Nanobody variants against a Peptidase M23 domain-containing protein

The target is a Peptidase M23 domain-containing protein from Micrococcales: MMKIFTLLALLLSIGETAFSVPEIWAEPVPYFEVERSFIAPVTAKGSGHRGLDFVVEDDQSVLAPVGGVVTFEGIVVDRSVVTFRTNAGLLVSFEQVCSLVSPGQQITGSKPVGTRCTTHDSFSEHCQKCVHLSVRSEFGYLNPELFLGTLEPSVLKL

The starting nanobody, numbered sequentially along the chain: DVQLVESGGGSVQAGGSLRLSCAASGRTFSKRPFAWFRQAPGKEREFVVAIYLRAGVTSYADSVKGRFTISVDNAKDTVYLQMNSLKPEDTAVYYCAAPGPSPDGPGREPYWGLGTQVTVSS

All structures and binding outcomes here come from computed predictions, and none from measurement.

1. Think of P99G as a large predicted upgrade to binding. In CDR3, P99 packs against the target's F139, whereas glycine only grazes target E138 and F139. Meanwhile, A50 in the nanobody's CDR2 gains contact with F139. Removing the rigid proline ring may let the aromatic side chain settle better among the surrounding nanobody residues. This variant becomes the template.

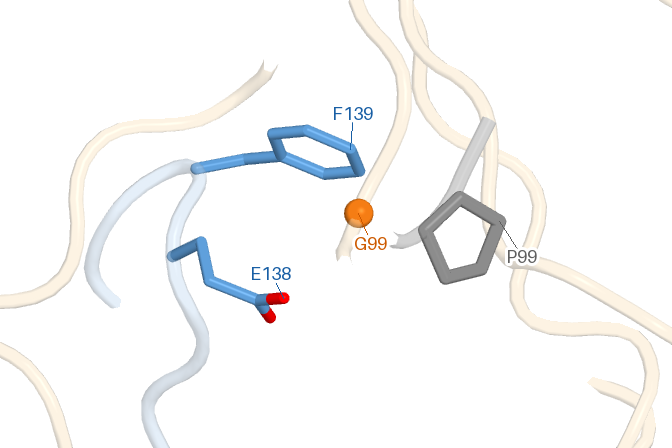
P99G beside target E138 and F139, with the old side chain in gray, the new one in orange and target residues in blue. The close-ups each come from a single predicted structure, whose polar contacts are dashed; the text goes by what most predictions agree on, which may be fewer bonds.

2. When F34V and Y52L are introduced, the modelled complex is much weaker, and the nanobody has no reliable placement. F34 in CDR1 only brushes the target's F139, but Y52 in CDR2 lies against target L90, S137, F139 and L142 and hydrogen-bonds to S137. Leucine lacks both the ring and the hydroxyl, a plausible cause, though F34V may contribute. The template stays.

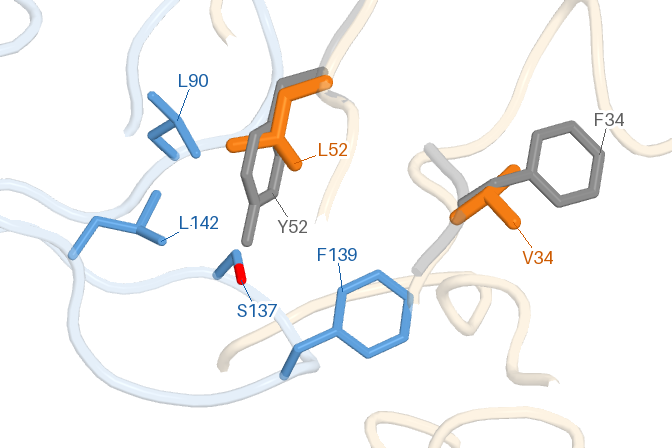
Y52L and F34V, with target L90, S137, F139 and L142.

3. The predicted affinity conferred by A35R and Y52F trails the template's by a wide margin, with no dependable docking. A35 in CDR1 sits against the target's F139, where a long, charged arginine probably has no room. Phenylalanine keeps the ring at position 52 but has no hydroxyl to offer target S137. Either mutation could be responsible, and neither is kept.

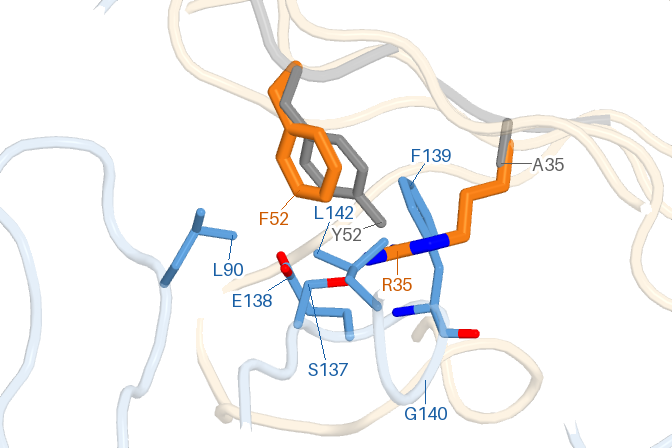
Y52F and A35R laid onto the template's pose, with target residues including L90, S137, F139 and L142.

4. Think of P33L as a large downgrade to predicted binding. P33 in CDR1 rests on the target's F139, and with leucine the binding arrangement becomes uncertain. Since leucine is also nonpolar, the site seems to need proline's compact shape or its restraint on the backbone. P33 stays.

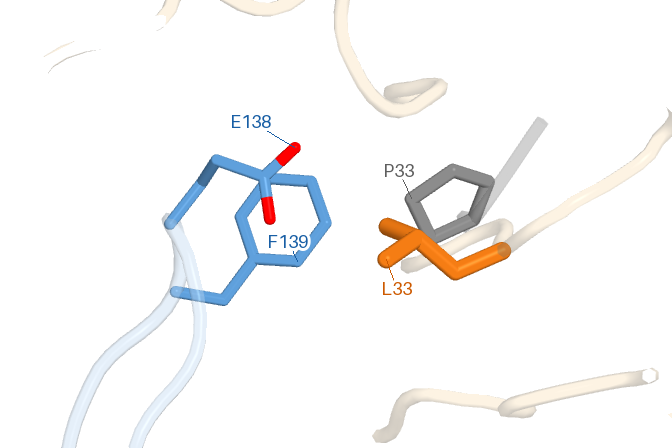
P33L, with target E138 and F139.

5. With A50V and S59N in CDR2, the complex is predicted to be far weaker and has no trustworthy pose. A50 contacts the target's F139, while S59 is at the fringe of target L142 and L146. Branched valine may crowd F139, although the larger asparagine could also be at fault. Both are dropped.

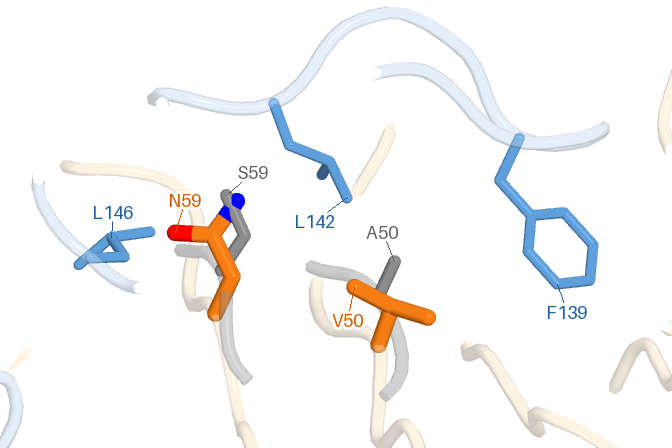
S59N and A50V, with target F139, L142 and L146.

6. The expected affinity with F34M and A35L falls far below the template's, and no convincing complex emerges. In the template, A35 meets the target's F139 directly and F34 hardly reaches it. Like arginine earlier, leucine may overfill the space at position 35, but both substitutions come with a second mutation. The template is unchanged.

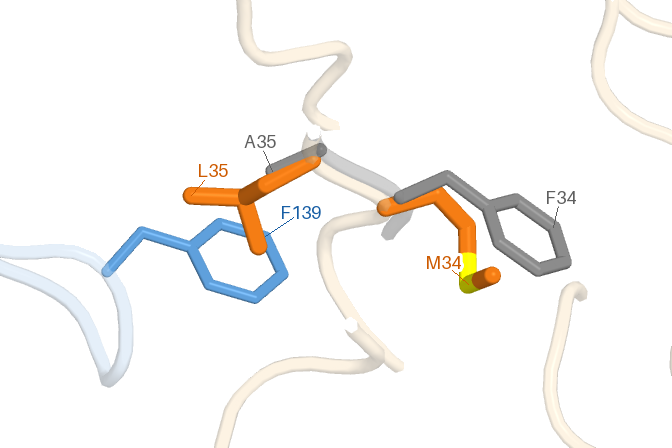
A35L and F34M laid onto the template's pose, with target F139.

7. Think of V57I with G100L as a major predicted setback, leaving the nanobody without a clear placement. V57 in CDR2 lies against the target's helical L146 and F147, and the backbone of G100 in CDR3 hydrogen-bonds to target E138. Isoleucine might crowd the helix, or leucine might disfavor the loop shape behind that bond. Neither is carried forward.

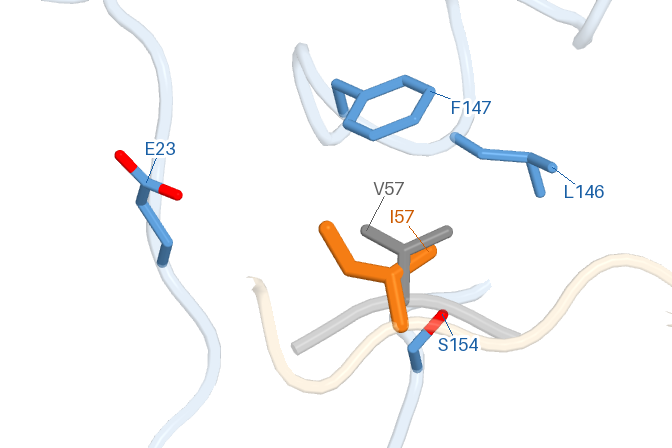
V57I laid onto the template's pose, with target E23, L146, F147 and S154.

8. When F34M and P110L are introduced, the computed complex is much weaker. M34 skims the target's F139 as phenylalanine does, and L110 in CDR3 retains proline's contacts with target E138 and F139. However, the pose shifts: nanobody A97 loses F139, and nanobody E44 loses target T43. The original side chains may help position their neighbors. The template stays.

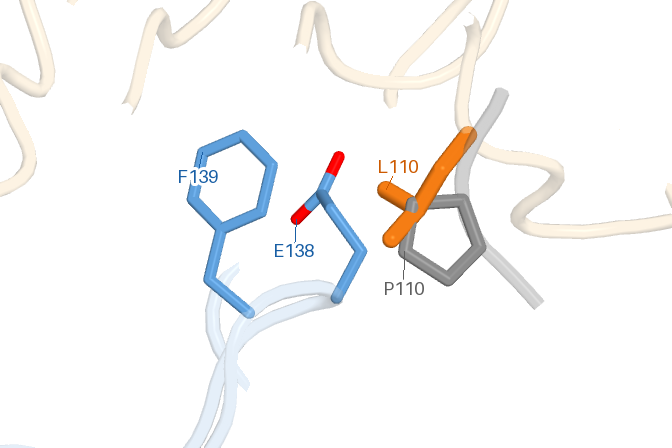
P110L, with target E138 and F139.

9. The predicted affinity conferred by A55P and G100S trails that of the template. A55 in CDR2 lightly touches target P22, E23, A88, L90 and F147, and proline packs more firmly on E23 and F147. S100 keeps the backbone hydrogen bond to target E138 and adds another bond to it. Yet the nanobody moves, and its R54 loses target A88. The local gains may come at the cost of overall fit, and both mutations are discarded.

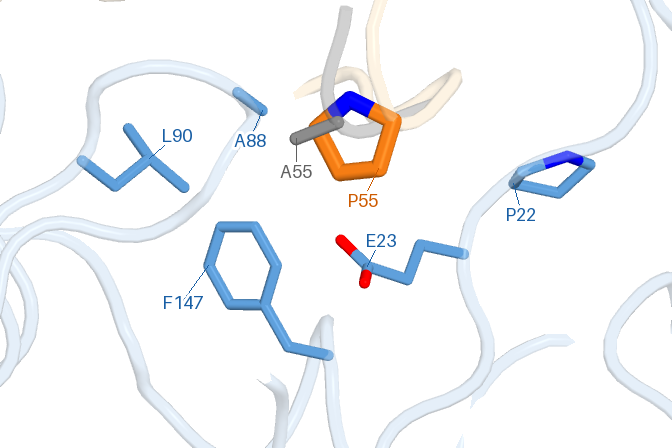
A55P, with target P22, E23, A88, L90 and F147.

10. Think of F34Y with T58I as an upgrade to predicted binding. Y34 remains marginal to the target's F139. In CDR2, T58 has a backbone hydrogen bond to target S154, whereas I58, in a shifted pose, has only glancing contact with target L146 and V155. These contacts do not explain the gain, and neither mutation can be credited alone. This variant is the new template.

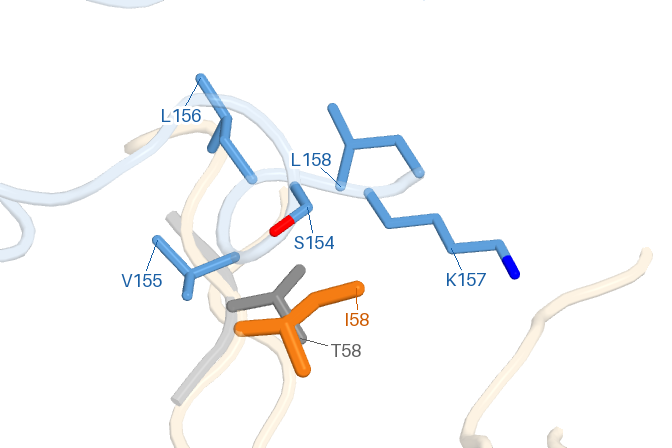
T58I, with the target stretch from S154 to L158.

11. When R54K and A55V are introduced in CDR2, the modelled complex is tighter. K54 preserves arginine's contact with the target's A88. V55 turns alanine's faint contacts into packing on target E23 and a backbone-to-backbone hydrogen bond with it. Valine offers added bulk while keeping the backbone NH that proline lacks, which may matter, though K54 could share the credit. Both mutations join the template.

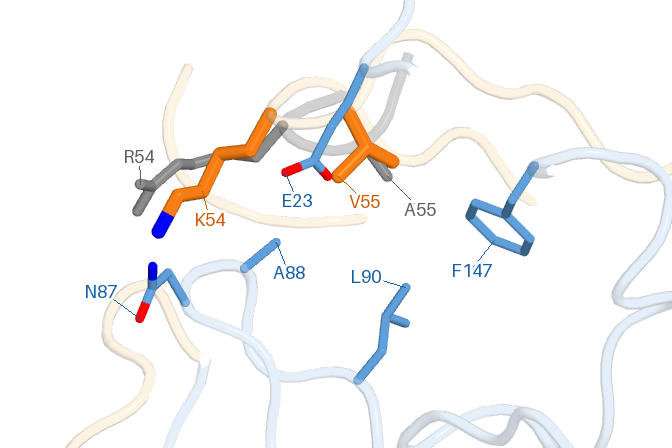
A55V and R54K, with target E23, N87, A88, L90 and F147.

12. The affinity predicted for Y52H is lower than the template's. Histidine still contacts target S137 and L142 but loses L90, F139 and the hydrogen bond to S137. As the pose shifts, nanobody S102 reaches target A88 and the backbone of nanobody G107 bonds to target E138, without making up the loss. This single mutation suggests that the site needs tyrosine's reach and hydroxyl. Y52 stays.

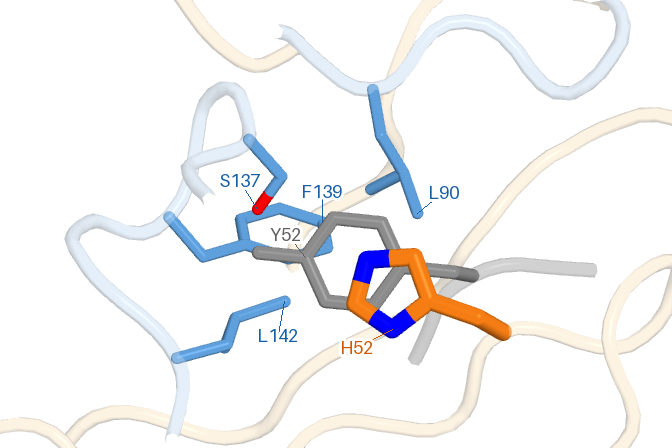
Y52H, with target L90, S137, F139 and L142.

13. Think of K54L with A98L as a predicted downgrade. L54 still meets the target's A88, and L98 in CDR3 is as peripheral to target F139 as alanine. The nanobody repositions, bringing its I51 onto target L156 and its V55 onto target F147, but its A50 loses F139. The fit around F139 may be worth more than these new hydrophobic contacts. The template is retained.

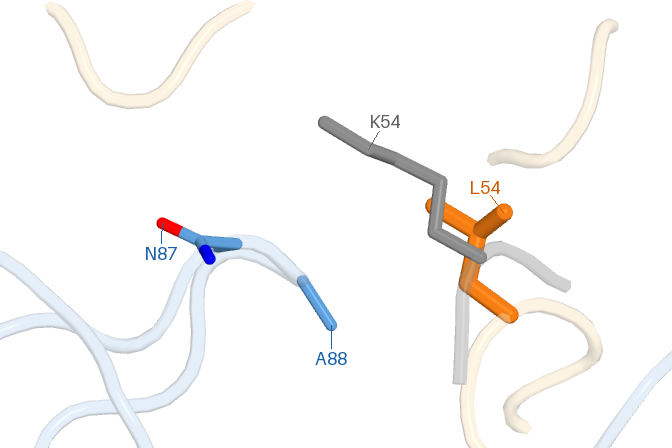
K54L, with target N87 and A88.

14. With Y52V and P110L, the predicted complex is far weaker. Valine makes no lasting target contact, giving up tyrosine's packing and its hydrogen bond to target S137. L110 still lies against target E138 and F139, but nanobody G100 loses its backbone bond to E138. Valine is probably too short, though P110L also appears in an earlier weakened variant. Neither is kept.

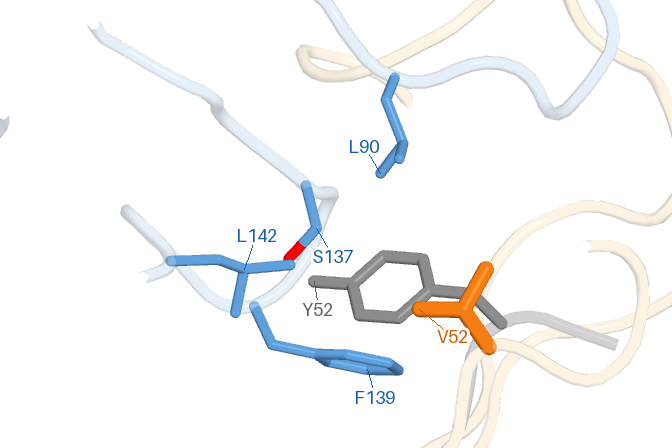
Y52V, with target L90, S137, F139 and L142.

15. The computed affinity conferred by I58P falls well short of the template's, and the docking becomes unreliable. I58 only grazes target L146 and L158, so lost side-chain contact is an unlikely explanation. Proline more plausibly distorts the backbone next to nanobody V57, which sits on the target's helix. I58 stays.

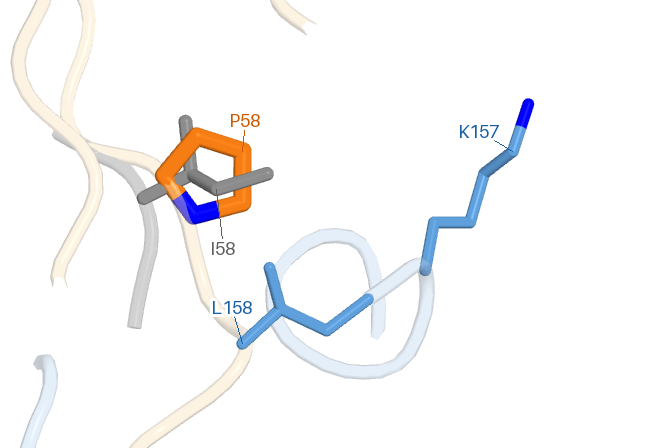
I58P laid onto the template's pose, with target K157 and L158.

The best design is variant 11, carrying F34Y, R54K, A55V, T58I and P99G. It has a confidently modelled interface and is predicted to bind far better than the starting nanobody.

Final sequence: DVQLVESGGGSVQAGGSLRLSCAASGRTFSKRPYAWFRQAPGKEREFVVAIYLKVGVISYADSVKGRFTISVDNAKDTVYLQMNSLKPEDTAVYYCAAGGPSPDGPGREPYWGLGTQVTVSS

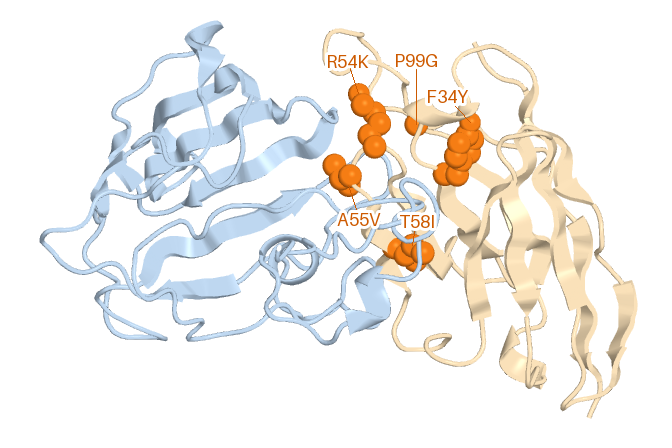
The whole final complex, with the target in pale blue, the nanobody in pale orange and side chains that differ from the start as orange spheres.

The predictions favor a close-fitting nonpolar pocket around the target's F139, formed by nanobody P33, A35, F37, A50, A97 and P110, with glycine at 99 apparently making room. Beside it they favor Y52, whose ring contacts target L90, F139 and L142 and which hydrogen-bonds to target S137. Nanobody G100 supplies a backbone bond to target E138. Around this center, the favored design uses modest hydrophobic side chains, V57 on target L146 and F147 and V55 on target E23, along with K54 on target A88. Y34 and I58 are favored as a pair despite making little contact.

The predictions argue against replacing Y52 or P33, and against proline at 58. On the less direct evidence of paired mutations, they also disfavor enlarging A35, A50 or G100 and placing leucine at 110. Extra contacts at the edge do not appear to repay a disturbed fit around the target's F139.